# Archease and a Three-Helix Minibinder: Questions About Each Change

## What is the target, and where is its site?

The target is archease from the archaeon *Methanocella*, a small protein best known for helping the RNA ligase RtcB do its work. The sequence used here may be one domain of it.

Target sequence: MDMKRFEYLEHTADAEFIAYGRTVDEAFENSALAMASLMVDPATVSASVEKDVELTGDALDMLLYDWLSELLYIFEVDRLVFGRFGVHVTEGGEYSLKAKVWGESIEKHPDVFLHIKAVTFHGLRFEKRNNIYEAQVVLDI

The site combines a helix, strand residues and a loop. The helix offers Asp61, Met62, Tyr65, Asp66, Ser69, Glu70 and Tyr73. Strands add Thr56, Gly57, Lys117, Ala118, Val119 and Asp140, and loops add Ala59, Thr120, Phe121, His122 and Leu124. It is a surface of aromatic rings and greasy patches with several acids among them.

## What is the binder, and how are changes judged?

The binder is an 89-residue minibinder made of three helices.

Starting sequence: NKEVEMIIKQSKKNLKEVKAAKELMKGDPELFAELDELEKEIEDLLVEAEHIYNNPELIEADKGLVDRVEKANQKLMHLKFTLRAKIAQ

Structure prediction before any mutation:
Amino acid sequence: MDMKRFEYLEHTADAEFIAYGRTVDEAFENSALAMASLMVDPATVSASVEKDVELTGDALDMLLYDWLSELLYIFEVDRLVFGRFGVHVTEGGEYSLKAKVWGESIEKHPDVFLHIKAVTFHGLRFEKRNNIYEAQVVLDI
Amino acid sequence: NKEVEMIIKQSKKNLKEVKAAKELMKGDPELFAELDELEKEIEDLLVEAEHIYNNPELIEADKGLVDRVEKANQKLMHLKFTLRAKIAQ
Repeated sequence: MDMKRFEYLEHTADAEFIAYGRTVDEAFENSALAMASLMVDPATVSASVEKDVELTGDALDMLLYDWLSELLYIFEVDRLVFGRFGVHVTEGGEYSLKAKVWGESIEKHPDVFLHIKAVTFHGLRFEKRNNIYEAQVVLDI
Repeated sequence: NKEVEMIIKQSKKNLKEVKAAKELMKGDPELFAELDELEKEIEDLLVEAEHIYNNPELIEADKGLVDRVEKANQKLMHLKFTLRAKIAQ
């Protein structure tokens, strides 16, 4: 069965998506791809710069919020756009996210499609339904 | 409501992280002061969120709270990047 990685939902003022994964890792990767795809075509982004991300959290929905917020912050501060993501989430006493992200300077992408102001708590959801993880996110644009 | 519950959870996590960052930055007065100011802001936000959670009839009063929590989270992320840069030196 071919599973779509994400889909955008209609929203009057903001951007909203549901990202899918057969694993937590895949759903986190696909939510990052969904967010990045609002700004650039990921296929046009070279993997010349690599960044590491490490996060912890008590709940997967809050870890998802922090994951996407970290990527948005790196985009804004380091002026990098990303097209590829590798995520590994483990559960011990708390959840631990370790990720690598690949991209390049925003200067090579002067026509960024959309400005994302923030990741929001509105409708934020991470759960498993019918053996598929769903990551639903609303972004303030 | 669920949004207020998430605000409380995020604020508690942010507060824990700010306190840990302040311990690491005792030798950097400017960054320590910024973290201290952020800590007080998060404490105030947490008090407000818990008040609304316990008094749901105040829901109209929380319209600015979400924005303030999201801004506080962004400030914390900025300070964490500054901390990473200083440790790397």

Each variant is compared with the parent sequence, meaning the best design so far. All structures and all changes in binding here are predicted, not measured. For the starting sequence, the model does not settle on a trustworthy placement against the target, so early contacts are often unknown.

## Lys2Arg

Does the Lys2Arg variant bind the target more tightly or more loosely than the parent sequence? Neither; it is predicted to bind about as well. Residue 2 opens helix 1, and the change keeps its positive charge. Neither version is placed reliably, so no contact can be credited or blamed. The parent keeps Lys2.

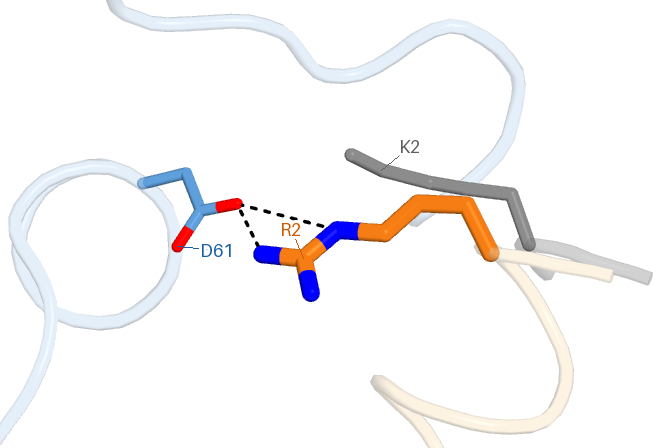
Lys2Arg in close-up, with the old side chain gray, the new one orange and the target's Asp61 blue. Dashes in these pictures mark polar contacts in a single prediction; a bond that most other predictions lack is treated as absent in the text.

## Pro29Lys

How would you classify the effect of Pro29Lys on interface affinity: enhancing, neutral or detrimental? Neutral, by prediction. The change puts a long, charged side chain in place of a rigid proline near the start of helix 2. With no dependable placement before or after, its role at the interface stays unknown. Pro29 remains.

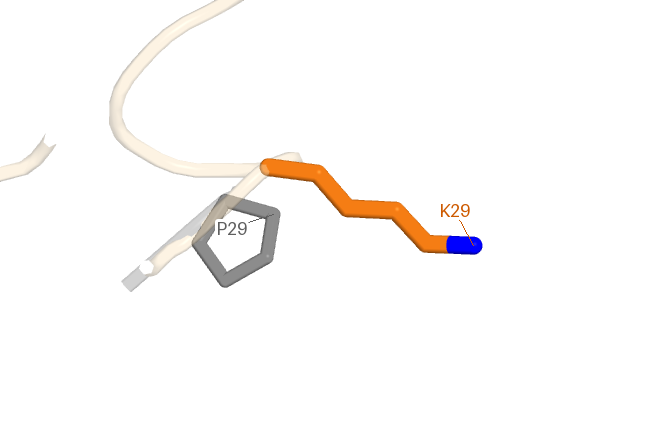
Pro29Lys in close-up, with no target residue close enough to be drawn.

## Glu3Arg with Glu70Gln

Are Glu3Arg and Glu70Gln together likely to make the binder stickier toward the target? No, it is predicted to be less sticky. The first change reverses a charge on helix 1; the second removes a charge on helix 3. The contacts are unresolved in both versions, and the pair cannot show which change does the harm. Both glutamates stay.

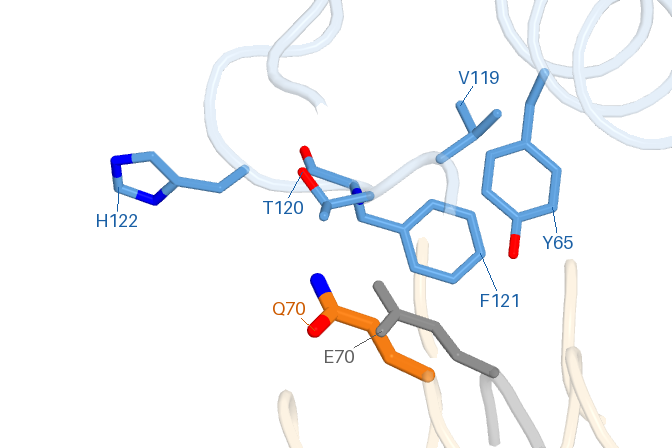
The binder's Glu70Gln change in close-up, near the target's Tyr65, Val119, Thr120, Phe121 and His122.

## Glu70Trp with His78Phe

Would a variant with Glu70Trp and His78Phe be a stronger or a weaker candidate? Weaker, the prediction suggests. Both changes, on helix 3, replace a polar or charged side chain with a large aromatic one. More greasy surface does not guarantee better binding, but without a reliable placement the contacts cannot say why this pair falls short. Neither change is kept.

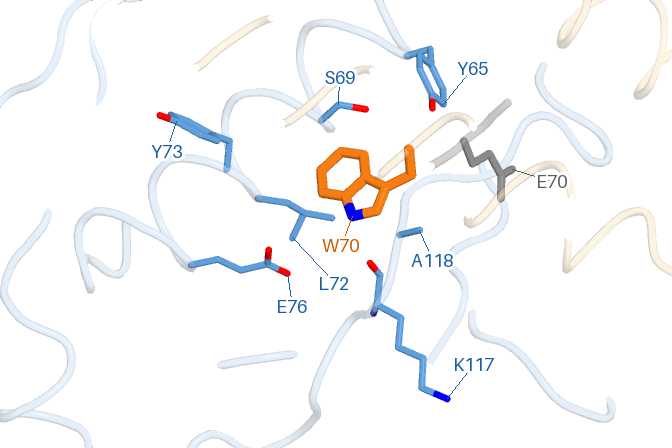
The binder's Glu70Trp change in close-up, near the target's Tyr65, Ser69, Leu72, Tyr73, Glu76, Lys117 and Ala118.

## Gln74Lys with Phe81Met

With Gln74Lys and Phe81Met, does the binder hold the target more tightly or more loosely than its parent? More loosely, by prediction. Both residues are on helix 3: one gains a positive charge, and the other trades an aromatic ring for a flexible greasy chain. The interface is unresolved and the effects are not separated, so the cause stays open. The parent is unchanged.

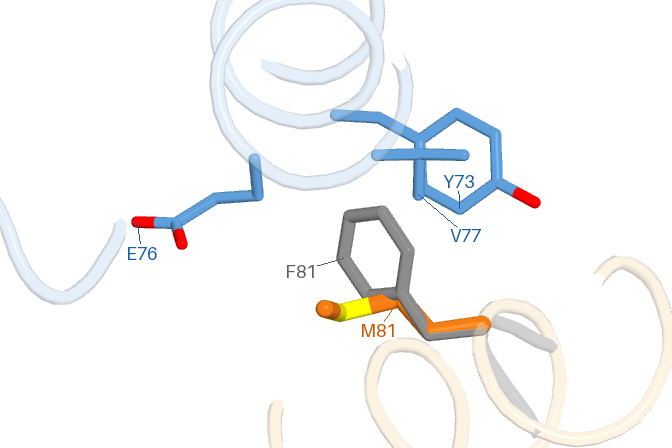
Phe81Met in close-up, with the old binder laid onto the new pose and the target's Tyr73, Glu76 and Val77 drawn.

## Val47Lys with Phe81Asn

What is the combined effect of Val47Lys and Phe81Asn: enhancing, neutral or detrimental? Neutral, as modelled. Val47 is on helix 2 and Phe81 on helix 3, and both lose a greasy side chain to a polar or charged one. No trustworthy contacts are available to show whether the two effects are small or cancel out. Val47 and Phe81 both stay.

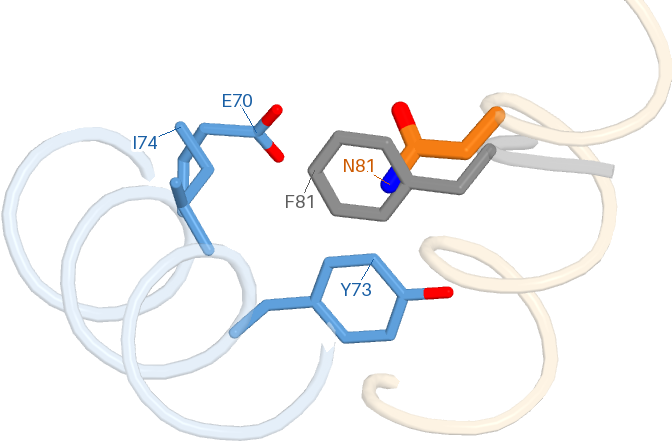
Phe81Asn in close-up, near the target's Glu70, Tyr73 and Ile74.

## Ile7Val

Is Ile7Val likely to make the binder stickier? No, its stickiness is predicted to stay the same. This is a small trim on helix 1, from one greasy side chain to a slightly shorter one. Val7 shows no lasting contact with the target, while the parent's contact at this position is unresolved. Ile7 is retained.

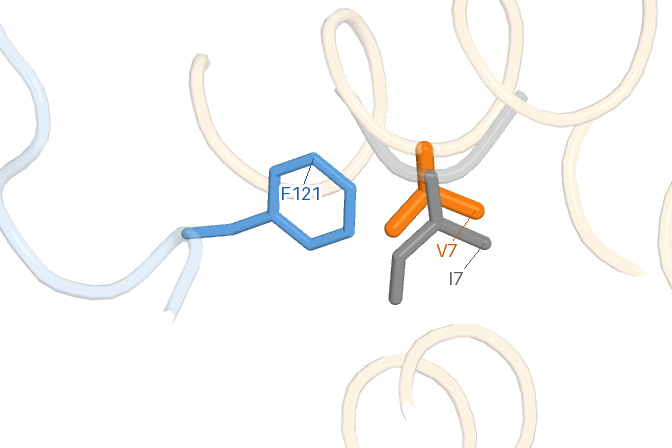
Ile7Val in close-up, near the target's Phe121.

## Gln10Arg with His51Glu

Would Gln10Arg and His51Glu together give a stronger or a weaker candidate? Neither; the variant is predicted to be equivalent. On helix 1, Arg10 is placed against the target's Met62, Tyr65 and Phe121 and forms a salt bridge with Asp66. Glu51, on helix 2, has no lasting contact. The parent's contacts are unknown, so it is unclear whether Arg10 adds anything new. Neither change goes forward.

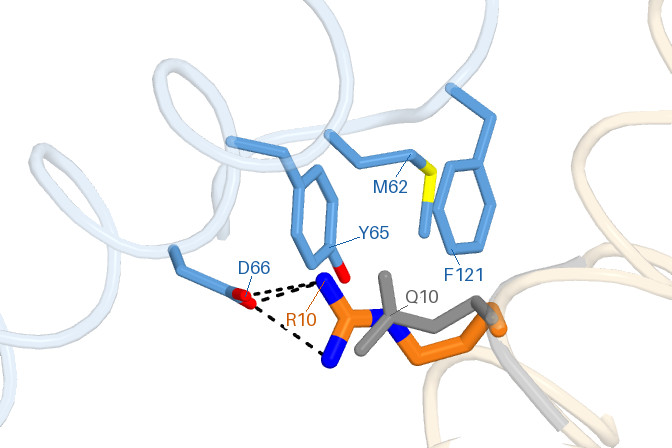
Gln10Arg in close-up, near the target's Met62, Tyr65, Asp66 and Phe121.

## Glu3Asp

Does Glu3Asp tighten or loosen binding relative to the parent sequence? It loosens it, according to the prediction. The negative charge survives, but the side chain is shorter. Since this change stands alone, the loss belongs to it. Reduced reach is a possible reason, though no reliable contacts confirm it. Glu3 stays.

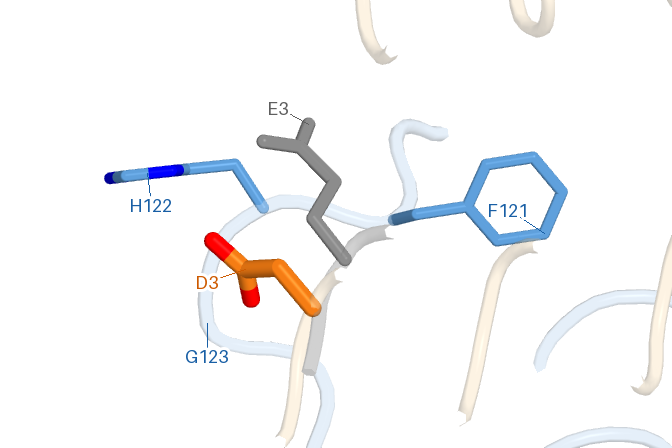
Glu3Asp in close-up, near the target's Phe121, His122 and Gly123.

## Phe81Leu

Is Phe81Leu enhancing, neutral or detrimental for interface affinity? Detrimental, by prediction. Leucine is greasy like phenylalanine but has no aromatic ring. Made alone, the change shows that leucine is a poorer choice here, although the unresolved interface does not reveal why. Phe81 remains.

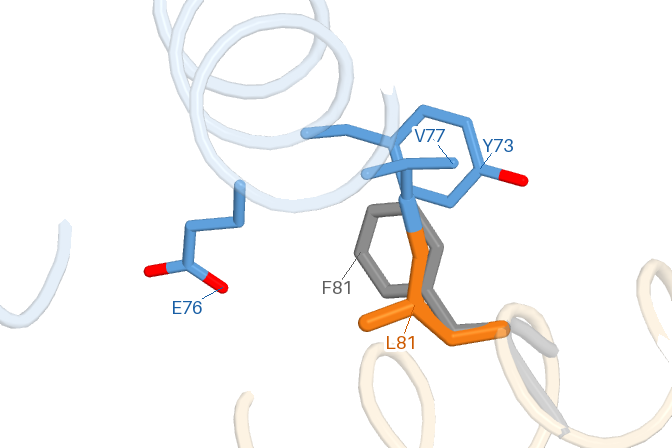
Phe81Leu in close-up, with the old binder laid onto the new pose and the target's Tyr73, Glu76 and Val77 drawn.

## Gln74Leu with Arg84Lys

Are Gln74Leu and Arg84Lys likely to make the binder stickier? No, the pair is predicted to be less sticky. Gln74Leu removes a polar group from helix 3, while Arg84Lys keeps a positive charge further along it. The polarity change is the more drastic, but the contacts are unresolved and neither change is tested alone. Both original residues stay.

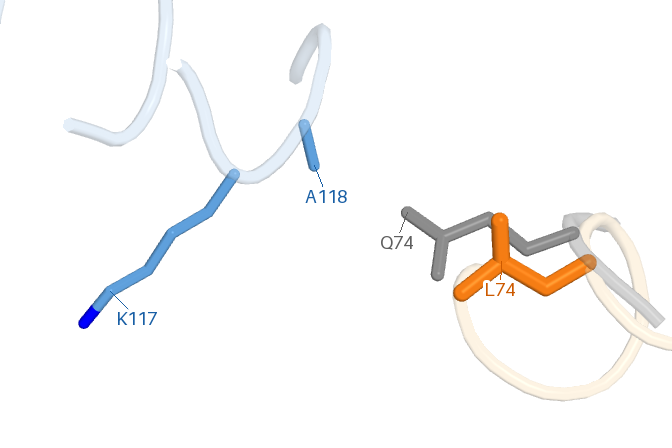
Gln74Leu in close-up, near the target's Lys117 and Ala118.

## Leu58Ile with Phe81His

Would Leu58Ile and Phe81His make a stronger or a weaker candidate? Far stronger, it is predicted. His81, on helix 3, hydrogen-bonds to the target's Glu70 and rests against its Tyr73. Ile58, in a loop, has no lasting contact. A plausible reading is that histidine suits this spot by being both polar and aromatic, but the pair was never split. Both changes join the parent sequence.

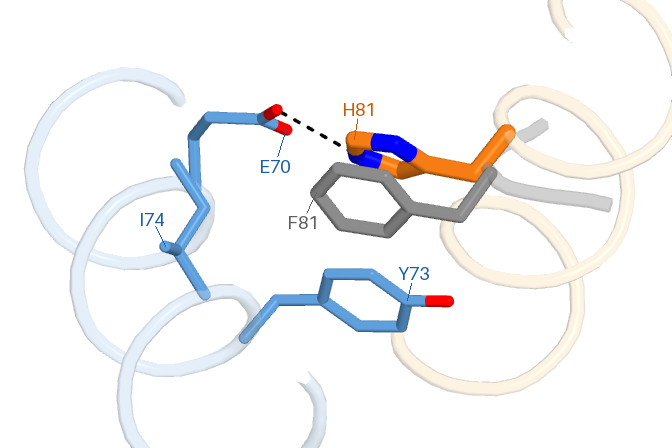
Phe81His in close-up, near the target's Glu70, Tyr73 and Ile74.

## Met77Gln

Does Met77Gln make the new parent bind more tightly or more loosely? More loosely, by prediction. Met77, on helix 3, sits against the target's Ser69, Glu70 and Tyr73. Gln77 still touches Tyr73 and gains hydrogen bonds to Glu70 and to the backbone of Ser69. Nearby, the binder's Gln74 loses its hydrogen bond to the backbone of Lys117. The likely lesson is that a greasy side chain fits better here, and that extra hydrogen bonds need not repay its loss. Met77 stays.

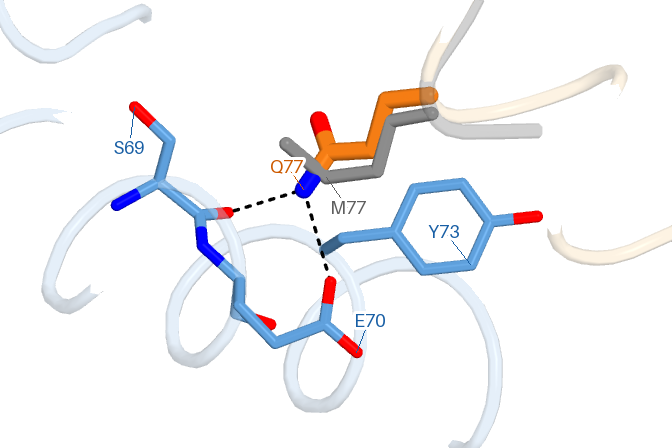
Met77Gln in close-up, near the target's Ser69, Glu70 and Tyr73.

## Lys2Arg with Gln10His

How does the pair Lys2Arg and Gln10His affect interface affinity? It is predicted to be enhancing. Lys2 has only a light touch on the target's Leu124, whereas Arg2 forms a salt bridge with Asp61 and a hydrogen bond to the backbone of Leu124. His10 keeps what Gln10 had: contact with Met62, Tyr65 and Phe121, and a hydrogen bond to Asp66. The binder's Asp67 also gains a salt bridge with Lys117. Arg2's new links are a likely contributor, but the pair does not isolate them. Both changes are carried forward.

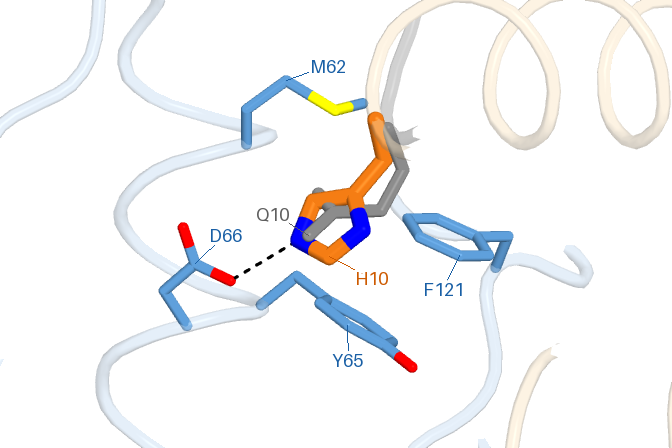
Gln10His in close-up, near the target's Met62, Tyr65, Asp66 and Phe121.

## Met77Ile

Is Met77Ile likely to make the binder stickier toward the target? Yes, it is predicted to be stickier. Both side chains are greasy, and both rest against the target's Ser69 and Tyr73. The listed contacts are the same, so they do not explain the gain, but the change is made alone and the credit is its own. Ile77 enters the parent sequence.

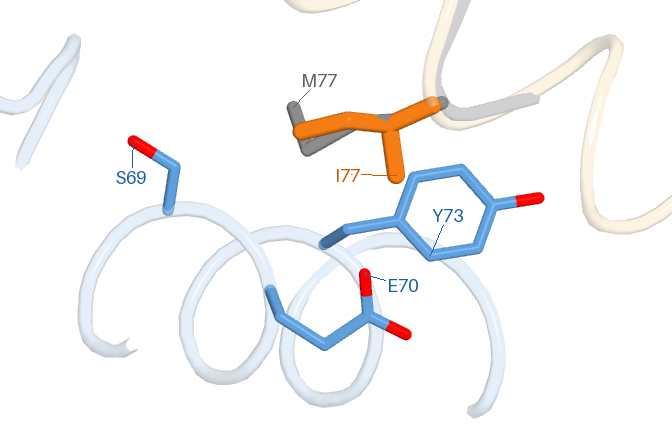
Met77Ile in close-up, near the target's Ser69, Glu70 and Tyr73.

## Glu3Val with Met6Trp

Would Glu3Val and Met6Trp yield a stronger or a weaker candidate? Far weaker, by prediction. Glu3 lies against the target's Phe121 and His122 and hydrogen-bonds to His122; Val3 loses that bond and only grazes both residues. Trp6 keeps Met6's contacts with Met62, Phe121 and Leu124 and adds Tyr65. Meanwhile Arg2 loses its salt bridge with Asp61, and His10 loses Phe121. The larger side chain may disturb its neighbors, but the two changes cannot be separated. Glu3 and Met6 stay.

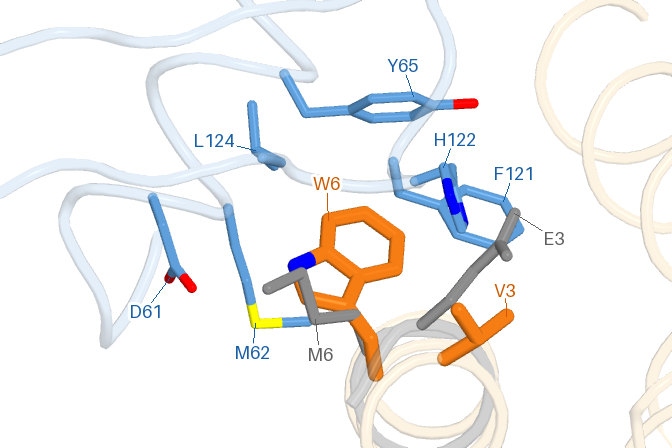
Met6Trp and Glu3Val in close-up, near the target's Asp61, Met62, Tyr65, Phe121, His122 and Leu124.

## Ile42Val with Glu70Gln

Do Ile42Val and Glu70Gln tighten or loosen the binder's hold? Neither; binding is predicted to be about as good. Residue 42, on helix 2, has no lasting target contact in either form. On helix 3, Glu70 rests on the target's Ala118 but places its negative charge near Asp140. Gln70 keeps the first contact and removes the like-charge clash, yet no gain appears. The parent keeps Ile42 and Glu70.

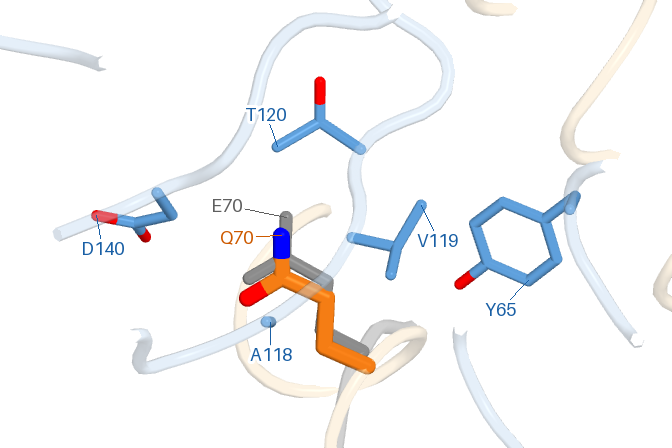
The binder's Glu70Gln change in close-up, near the target's Tyr65, Ala118, Val119, Thr120 and Asp140.

## Arg2Lys with His10Gln

Are Arg2Lys and His10Gln, made together, enhancing, neutral or detrimental? Detrimental, as predicted. Lys2 gives up Arg2's salt bridge with the target's Asp61 and scarcely meets Leu124. Gln10 keeps the hydrogen bond to Asp66 and the contacts with Met62, Tyr65 and Phe121, though it packs less against Asp66. Losing the salt bridge is a reasonable suspect, but again the two move together. Arg2 and His10 stay.

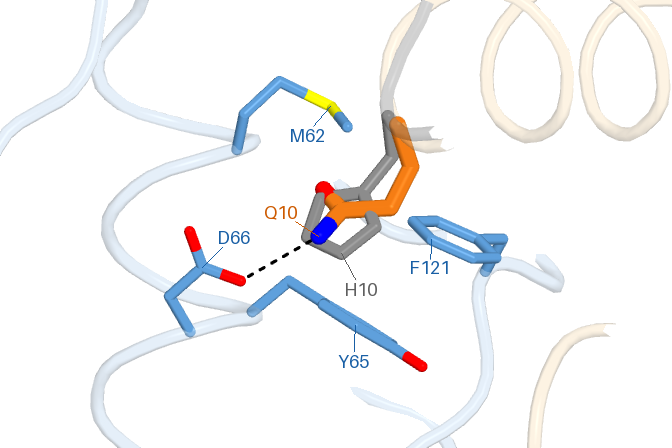
His10Gln in close-up, near the target's Met62, Tyr65, Asp66 and Phe121.

## Leu83Val

Is Leu83Val likely to make the binder stickier? No, no real change is predicted. Residue 83 is on helix 3 but has no lasting target contact as leucine or valine. A modest trim of a greasy side chain away from the interface plausibly matters little. Leu83 is kept.

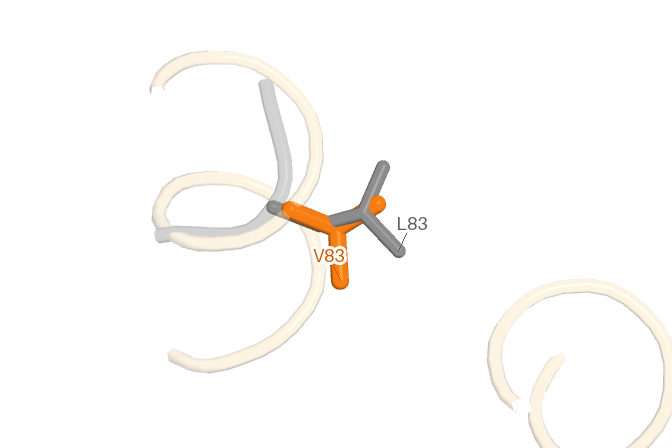
Leu83Val in close-up, with no target residue close enough to be drawn.

## Which design comes out best?

The best design carries Lys2Arg, Gln10His, Leu58Ile, Met77Ile and Phe81His. It is predicted to bind far better than the starting sequence, and its modelled interface is confident. Whether it really binds is unknown.

Final sequence: NREVEMIIKHSKKNLKEVKAAKELMKGDPELFAELDELEKEIEDLLVEAEHIYNNPEIIEADKGLVDRVEKANQKLIHLKHTLRAKIAQ

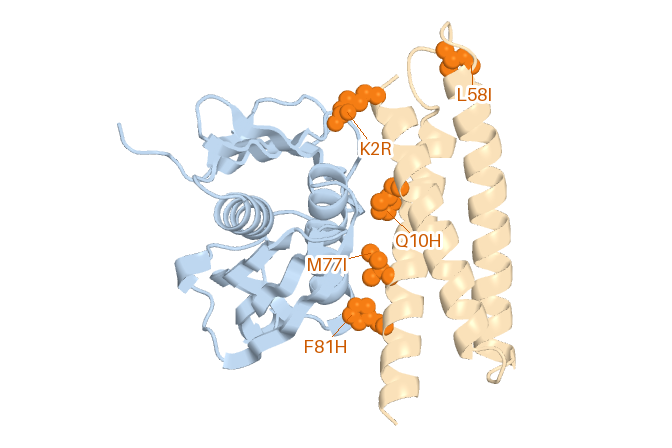
The whole final complex, with the target pale blue, the binder pale orange and the side chains that differ from the start shown as orange spheres.

## What does this target want from a binder?

The predictions favor two helices sharing the work. On helix 1, position 2 favors arginine, which can pair with the target's Asp61, and position 10 favors histidine, which meets Asp66 among greasy and aromatic neighbors. Those two changes always move together, so their separate worth is unsettled. Lys13 also forms a salt bridge with Asp66 and a hydrogen bond to the backbone of Thr56, though no variant tests it.

Position 3 favors glutamate, which reaches the target's His122. Aspartate alone is predicted to be worse; arginine and valine also appear only in weaker variants, each alongside another change. Position 6 offers a greasy contact with Met62, Phe121 and Leu124, and tryptophan there appears only in a much weaker pair.

On helix 3, position 77 wants a greasy side chain against Ser69 and Tyr73: isoleucine is favored over methionine, and methionine over glutamine. Position 81 seems to want a side chain both polar and aromatic, to meet Glu70 and Tyr73. Histidine comes with the largest gain, though paired with Leu58Ile, while leucine alone does worse than the original phenylalanine. Gln74 is best left in place for its hydrogen bond to the backbone of Lys117; lysine and leucine there occur only in weaker pairs. His78 also meets Tyr73, and its one replacement, phenylalanine, sits in a weaker pair.

What should be avoided? The predictions advise against shortening Glu3, putting a polar side chain at position 77, or assuming that a bigger side chain or an extra hydrogen bond must help. The binder's Asp67 and Glu70 lie near the target's Asp140, an unfavorable meeting of like charges, yet neutralizing Glu70 brings no predicted gain in either pair that tries it.